# Fitting a minibinder to a Bacteroidota HPt domain

A tryptophan stands out from one helix of the target, an HPt domain-containing protein from Bacteroidota. Its indole offers both a broad face for packing and an NH for hydrogen bonding. A phenylalanine and several aliphatic residues extend this nonpolar patch, which has a polar rim.

Target sequence: MSLIENTDLFIFDKRLDSKHLYSLYGNDYIWIQEIFRIAHENFAADLSAVREAWNKQDMDGLKRSVHKIKPTFGFIGLPDLQQTCKDLEMAIAAEAPLSAVHNQLQVLLTQCDECAEILEGELSRLIAYNKSAT

Starting minibinder, 85 residues: QLIRAAIKLFFRKFDRFFPGDPEFQEVTEKNLKELEKDDDGDISKLFRSFIEKVKKIIKDHGDDDDSEEIRILLDRAYRILRLFD

The binder meets that patch, around target Trp31 and Phe75, with helices 1 and 4. Each mutant is made from the running best, initially the starting design, and compared with it. Mutations are always in the binder, and the residues they contact are the target's. All structures and binding effects here are model predictions, and experiments might show something different.

## The aromatic patch and the binder's C-terminus

Q: Binder Leu9 touches target Trp31 and Glu34, Lys13 touches Trp31 and forms a salt bridge with Asp28, and Leu83 covers Gly74 and Phe75 while its backbone hydrogen-bonds to Gln82. What do L9M, K13S and L83G do?

A: The mutant ranks far worse, and no reliable complex emerges. Serine cannot form a salt bridge and glycine has no side chain to pack, so either loss could contribute.

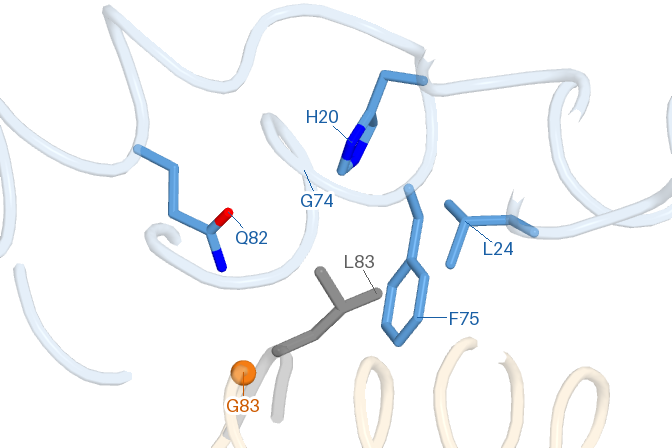
L83G is shown near target Gly74, Phe75 and Gln82, with the old side chain in gray, the new residue in orange and target residues in blue. Here and below, any dashes link polar atoms that lie close in one sampled model; the text follows the consensus of the predictions, so the two can differ.

Q: What follows from I80R, F84Y and D85E? Binder Ile80 rests on target Trp31 and Phe75, Phe84 on Pro71 and Phe75, and the backbone of Asp85 hydrogen-bonds to Lys70.

A: Binding is predicted to be much weaker, with the binder's placement uncertain. A plausible cause is Arg80, which would bring a charge into the nonpolar center.

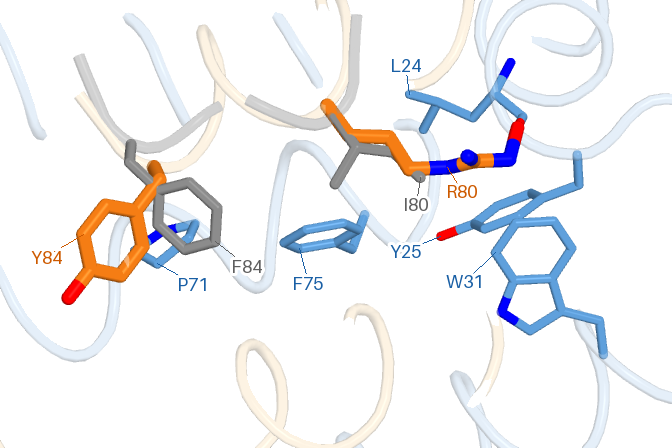
I80R and F84Y appear with target Trp31, Pro71 and Phe75.

Q: Binder Phe10 contacts target Trp31, Arg76 lies against Leu24 and Tyr25, and Asp85 bonds to Lys70. How do F10L, R76K and D85G fare?

A: They are computed to be strongly unfavorable and leave no trustworthy pose. Leucine stays nonpolar and lysine stays positive, so the flat shapes of the original ring and guanidinium group may matter. Glycine might also loosen the terminus.

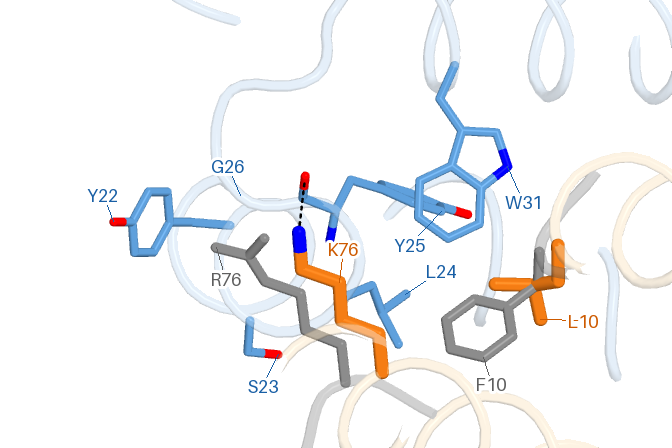
R76K and F10L are drawn with target Leu24, Tyr25 and Trp31.

Q: What about I80V, L83E and D85E? Binder Ile80 and Leu83 share target Phe75 and touch Trp31 and Gly74 respectively, while Asp85 reaches Lys70.

A: This mutant ranks lower. Glu83 hydrogen-bonds to target His20 and Gln82 and adds packing against Leu24, but Val80 loses Trp31 and Glu85 holds no lasting contact. The new bonds may not repay the lost contacts and the cost of stripping water from a carboxylate.

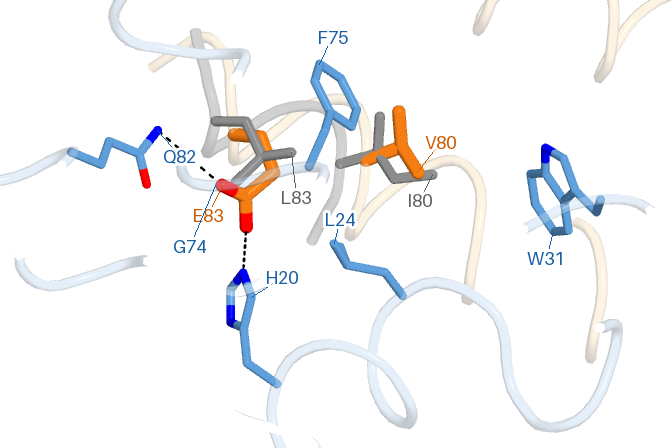
L83E and I80V are shown with target His20, Trp31, Phe75 and Gln82.

## The start of helix 1

Q: Binder Leu2 nestles among target Ile38, Ala39 and Thr72, Lys13 meets Asp28 and Trp31, and Arg76 meets Leu24 and Tyr25. What is the effect of L2H, K13Y and R76Q?

A: They are predicted to impair binding severely. No dependable structure results, but the chemistry suggests several costs: a polar ring in a largely nonpolar spot, a missing salt bridge and a shorter side chain at 76.

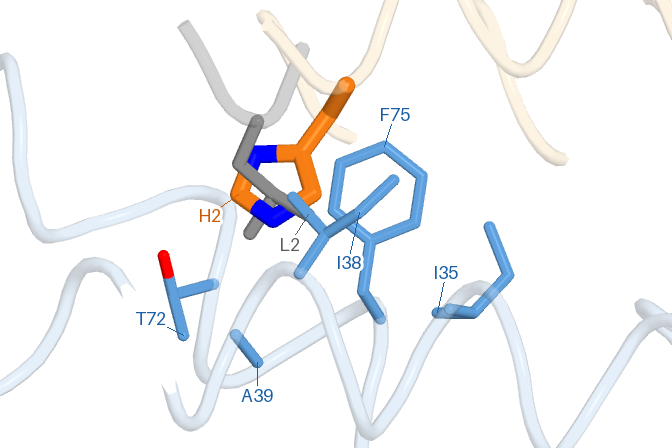
L2H appears beside target Ile38, Ala39 and Thr72.

Q: How do Q1K, L2E and R76S compare? Binder Gln1 only grazes target Asn42, while Leu2 packs around Ile38 and Arg76 against Leu24 and Tyr25.

A: The mutant ranks far lower and cannot be placed with confidence. Because Gln1 makes so little contact, the charge at 2 and the shortening at 76 are likelier causes.

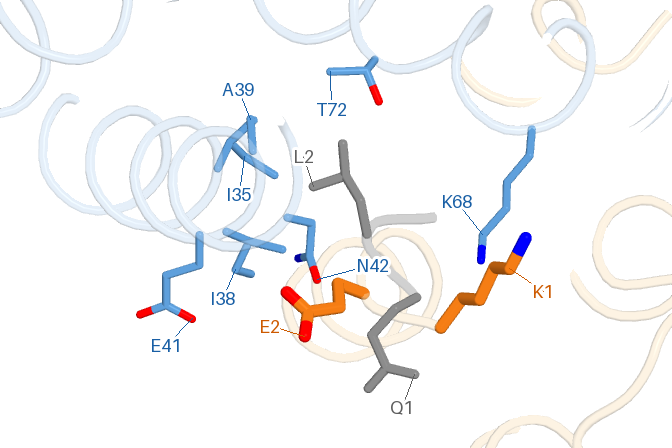
L2E and Q1K are laid onto the earlier design's pose, near target Ile38, Asn42 and Thr72.

Q: Binder Leu2 and Ala5 both touch target Ile38, whereas Arg16 has no regular partner. What happens with L2K, A5P and R16I?

A: Weaker binding is predicted. Lys2 leaves the leucine's site for target Asn42, Pro5 keeps Ile38, Ile16 stays out of contact, and binder Gln1 picks up Lys68. The vacated site probably costs something, and proline may strain the helix.

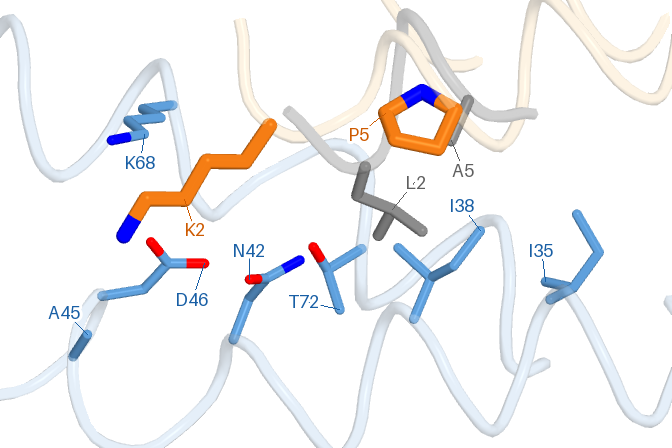
L2K and A5P are drawn with target Ile38, Asn42 and Lys68.

## Around target Phe75 and Ser23

Q: Binder Ile3 touches target Pro71, Arg79 leans on Ser23, and Leu83 covers Gly74 and Phe75. What do I3H, R79N and L83I do?

A: The mutant ranks better and becomes the running best. His3 packs against target Phe75, Asn79 hydrogen-bonds to the Ser23 backbone, and Ile83 adds Leu24 and Pro71 to the leucine's contacts. Binder Leu2 gains Ile35, while Asp85 loses its bond to Lys70. Broader packing and the new rim bond plausibly help, though no mutation can be credited alone.

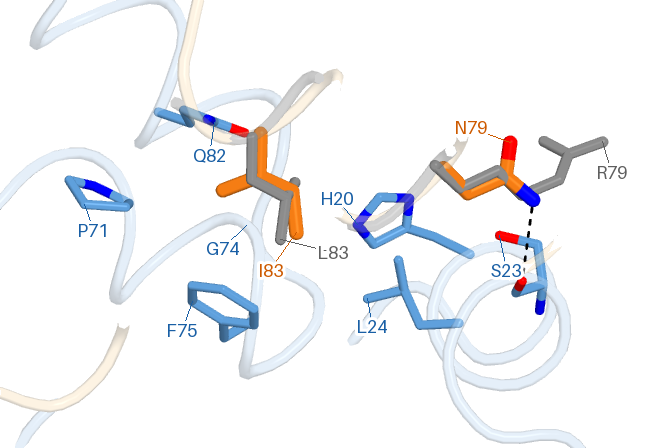
L83I and R79N are shown with target Ser23, Leu24, Pro71 and Phe75.

Q: What comes of A6Q, R16K and F84M? Binder Ala6 and Phe84 both touch target Phe75, and Arg16 has no stable contact.

A: Tighter binding is predicted, and all three mutations are carried forward. Gln6 packs against target Ile35 and Phe75 and hydrogen-bonds to Tyr25 and Trp31. Met84 keeps Phe75, and Lys16 remains free. Binder His3 gains Pro71, Ile80 trades Trp31 for Leu24, and Leu9 loses Glu34. Glutamine may suit this spot because its methylenes cover nonpolar surface while its amide meets the polar groups on the aromatic rings, but its effect is not isolated.

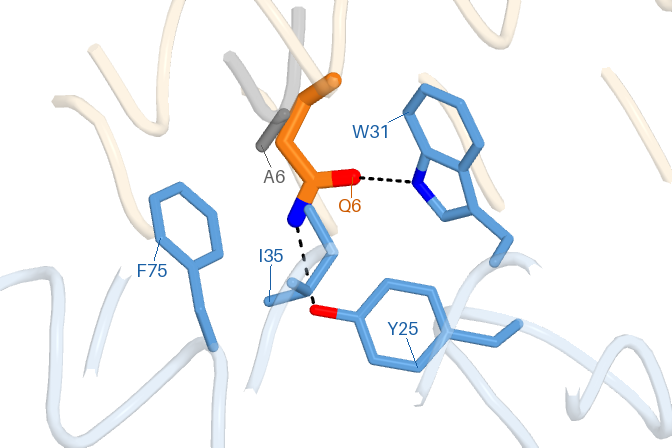
A6Q appears among target Tyr25, Trp31, Ile35 and Phe75.

## The Ile38 patch, Trp31 and the rim

Q: Binder Leu2 now touches target Ile35, Ile38, Ala39, Thr72 and Phe75. Leu9 rests on Trp31, and Ile80 on Leu24, Tyr25 and Phe75. How do L2F, L9T and I80K fare?

A: This combination ranks far worse, without a credible pose. As with I80R, burying a positive charge is a likely problem, although the helix 1 mutations may add to it.

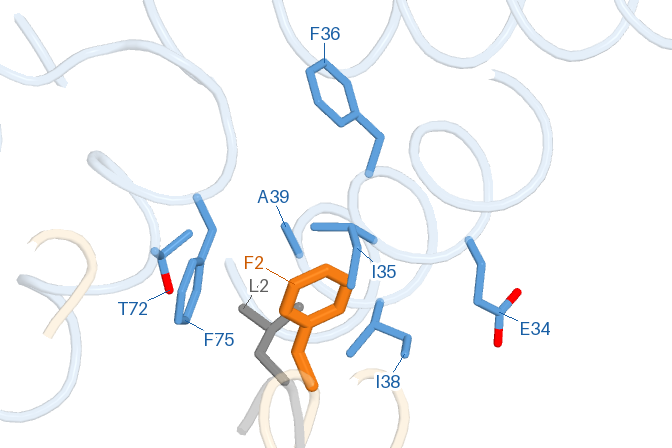
L2F is laid onto the earlier design's pose, beside target Ile35, Ile38 and Phe75.

Q: What about L2F, Q6V and N79Q? Binder Leu2 fills the patch around target Ile38, Gln6 bonds to Tyr25 and Trp31, and Asn79 to the Ser23 backbone.

A: The set is computed to be unfavorable. Phe2 loses target Ile35, and Val6 keeps its packing but cannot make glutamine's hydrogen bonds. Gln79 retains the backbone bond, adds another to Ser23 and touches Leu24, which binder Ile80 releases. Gains at the rim apparently fail to offset losses nearer the center.

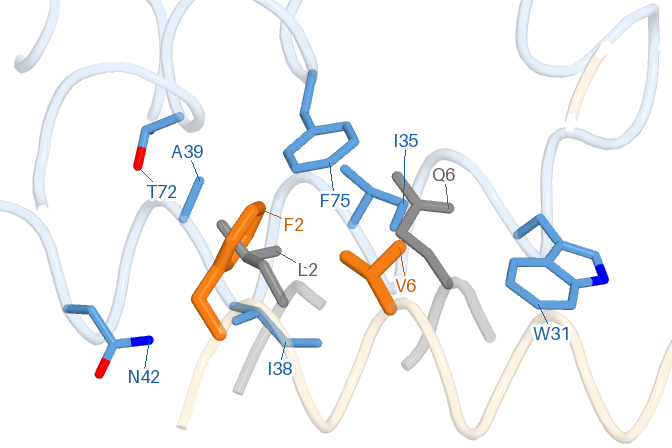
L2F and Q6V are drawn with target Trp31, Ile35, Ile38 and Phe75.

Q: With binder Leu2 on the target's Ile38 patch, Leu9 on Trp31, and Arg76 on Leu24 and Tyr25, what follows from L2A, L9R and R76H?

A: The mutant is predicted to bind far more weakly, and its position is unresolved. Alanine would leave space unfilled, arginine would add charge beside the indole, and histidine has less reach than Arg76. Any of these could contribute.

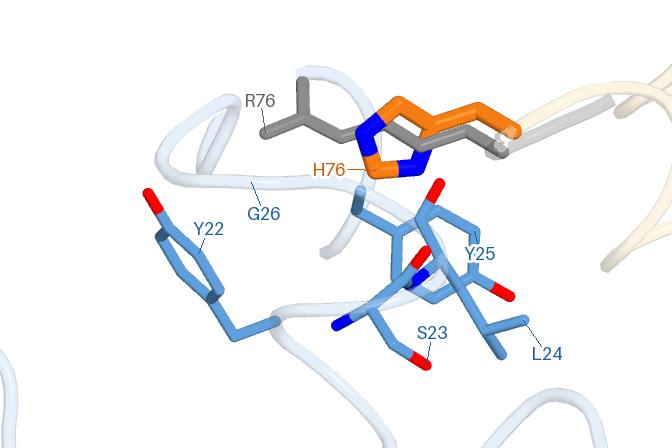
R76H is laid onto the earlier design's pose, near target Leu24 and Tyr25.

Q: How do R12W, R76M and N79W compare? Binder Arg12 has no steady partner, Arg76 lies along target Leu24 and Tyr25, and Asn79 bonds to Ser23.

A: The mutant ranks much lower and docks differently. Trp79 occupies the target's Ile38 patch and hydrogen-bonds to Thr72, Met76 meets Tyr25, Trp31 and Phe75, and Trp12 remains unengaged. The large indole at 79 may draw helix 4 toward the site that binder Leu2 held, so an extensively packed residue need not mean a better interface.

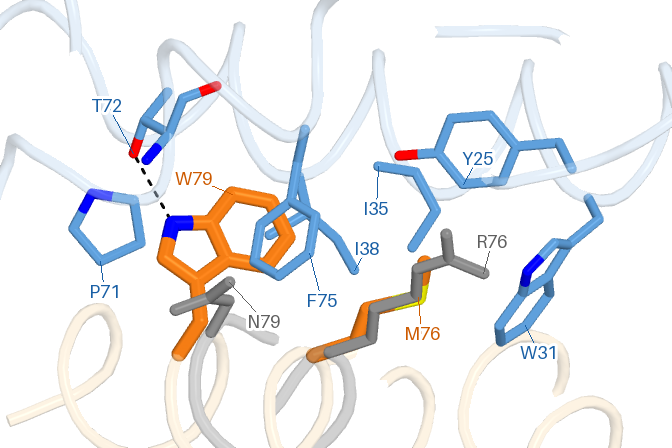
N79W and R76M are shown near target Tyr25, Trp31, Ile38 and Thr72, with the old binder laid onto the new pose.

Q: Binder Leu2 covers the target's Ile38 patch, Leu9 touches Trp31, and Met84 touches Phe75. What do L2Q, L9M and M84Y do?

A: They are predicted to impair binding. Gln2 hydrogen-bonds to target Thr72 but packs only against Ile38. Met9 keeps Trp31 and adds Glu34, and Tyr84 keeps Phe75. Binder Gln6 loses its bond to Trp31, and Ile80 shifts from Leu24 to Trp31. Thinner packing at 2 and the broken Gln6 bond are reasonable suspects.

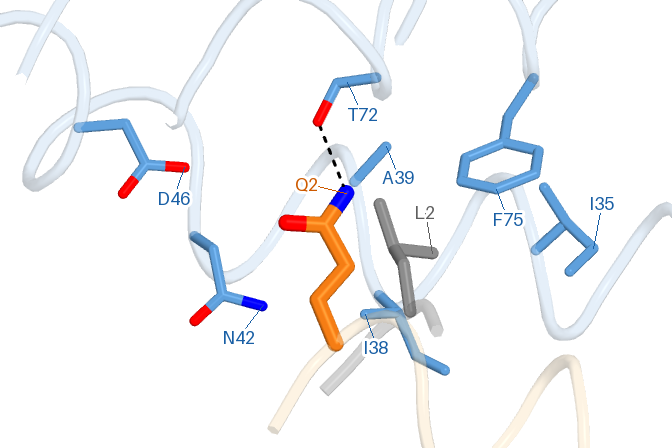
L2Q appears with target Ile35, Ile38 and Thr72.

Q: What happens with L2F, A5G and N79P? Binder Leu2 sits on the target's Ile38 patch, Ala5 brushes Trp31, Ile35 and Ile38, and Asn79 bonds to Ser23.

A: The result is computed to be highly unfavorable, with no well-defined complex. Glycine and proline both tend to destabilize helices, so both contact helices may suffer. Proline also lacks the amide that reaches Ser23.

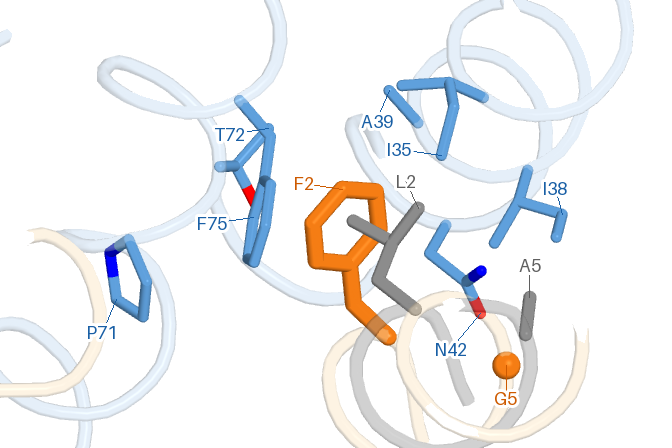
L2F and A5G are drawn beside target Ile35, Ile38 and Ala39.

Q: Binder Ala5 skims target Trp31, Ile35 and Ile38, Gln6 bonds to Tyr25 and Trp31, and Asn79 to Ser23. How do A5I, Q6E and N79F fare?

A: This mutant ranks far worse, and its contacts cannot be read reliably. Glutamate has glutamine's shape but would put a charge against target Ile35 and Phe75. Phenylalanine cannot supply the rim bond, and isoleucine might crowd position 5.

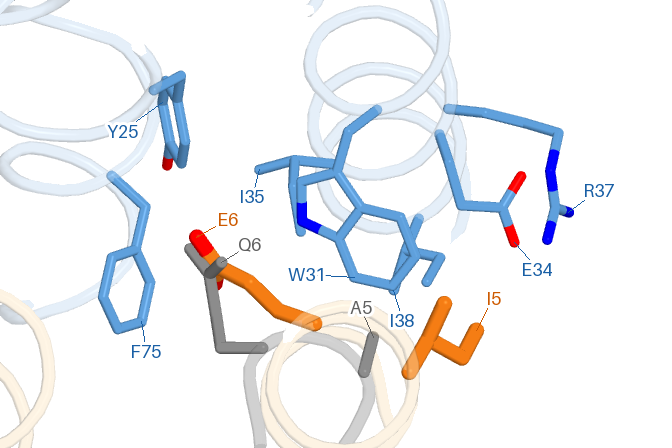
Q6E and A5I are laid onto the earlier design's pose, near target Tyr25, Trp31, Ile35 and Phe75.

## The surface at target Gly74

Q: What is the effect of A5W, Q6V and I83G? Binder Ala5 makes only glancing contact, Gln6 bonds to target Tyr25 and Trp31, and Ile83 covers Leu24, Pro71, Gly74 and Phe75.

A: The mutant ranks lower. Trp5 packs against target Ile38, but Val6 lacks the hydrogen bonds and Gly83 offers only a backbone bond to Gln82. Binder Asp85 regains Lys70, and Ile80 swaps Leu24 for Trp31. The losses at 6 and 83 probably outweigh the gains.

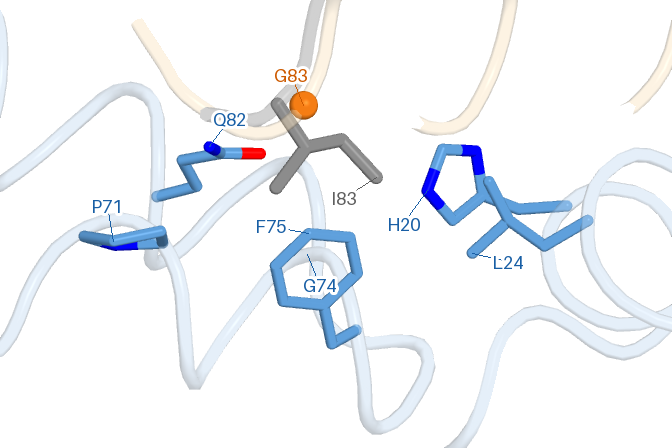
I83G is shown with target Leu24, Pro71, Gly74 and Gln82.

Q: Binder Leu2 occupies the target's Ile38 patch, Ile83 lies over Gly74, and Asp85 scarcely reaches Lys70. What comes of L2E, I83V and D85E?

A: Binding is predicted to weaken. Val83 preserves the isoleucine's packing partners and makes a backbone bond to target Gln82, while Glu85 has no lasting contact. Glu2 bonds to Thr72 but packs only against Ile38 and lies near Asp46. Lost packing and repulsion between these carboxylates seem the likeliest explanation.

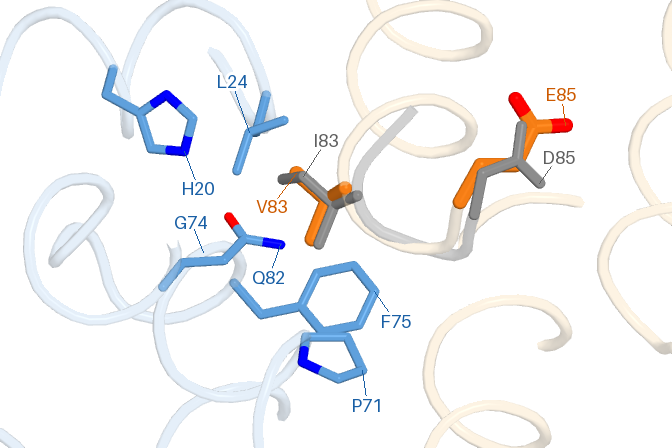
I83V and D85E appear with target Pro71, Gly74, Phe75 and Gln82.

Q: What about L9I, D64P and I83V? Binder Leu9 touches target Trp31, Asp64 in helix 4 has no regular partner, and Ile83 lies over Gly74.

A: The mutant ranks higher and becomes the running best. Ile9 keeps target Trp31, Pro64 stays out of contact, and Val83 keeps the same packing partners, with a backbone bond to Gln82. Binder Ile80 regains Trp31 without giving up Leu24. The fit may be closer, but these small contact changes do not clearly explain the gain.

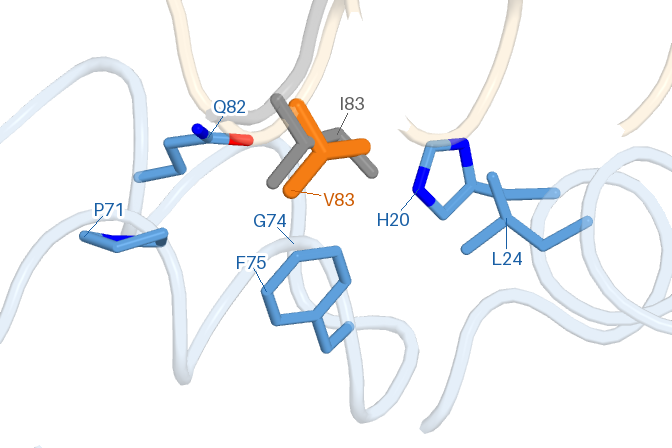
I83V is drawn with target Leu24, Pro71, Phe75 and Gln82.

## The whole interface

That mutant is the best overall and ranks far better than the start, with a confidently predicted interface. It carries I3H, A6Q, L9I, R16K, D64P, R79N, L83V and F84M.

Final sequence: QLHRAQIKIFFRKFDKFFPGDPEFQEVTEKNLKELEKDDDGDISKLFRSFIEKVKKIIKDHGDPDDSEEIRILLDRAYNILRVMD

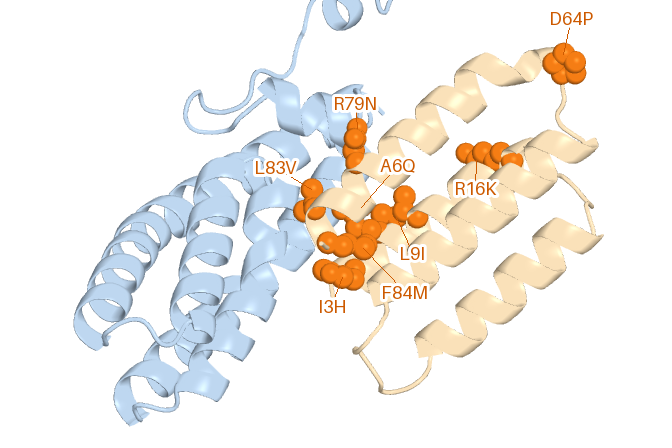
The whole final complex shows the target in pale blue and the binder in pale orange, with side chains that differ from the start as orange spheres.

The predictions favor a binder that covers the nonpolar surface around target Trp31, Ile38 and Phe75 and offers neutral amides to nearby polar groups. Since the mutations come in groups, each preference is an inference.

On binder helix 1, they favor leucine at 2: every mutant replacing it ranks lower, whether with a smaller, aromatic, polar or charged residue. His3 fits against target Pro71 and Phe75, and Gln6 supplies hydrogen bonds to Tyr25 and Trp31. Nonpolar Ile9 and Phe10 cover that tryptophan, with Lys13 alongside to pair with target Asp28.

On helix 4, they favor arginine at 76 against target Leu24 and Tyr25, as every mutant lacking it ranks far lower. They also favor asparagine at 79 for the Ser23 backbone, isoleucine at 80 in the center, valine or isoleucine at 83 over Gly74, and a nonpolar residue such as methionine at 84 on Phe75.

The predictions argue against charges at binder positions 2, 6 and 80, glycine or glutamate at 83, and proline or a large aromatic ring at 79. They also disfavor giving up central packing to gain hydrogen bonds at the rim.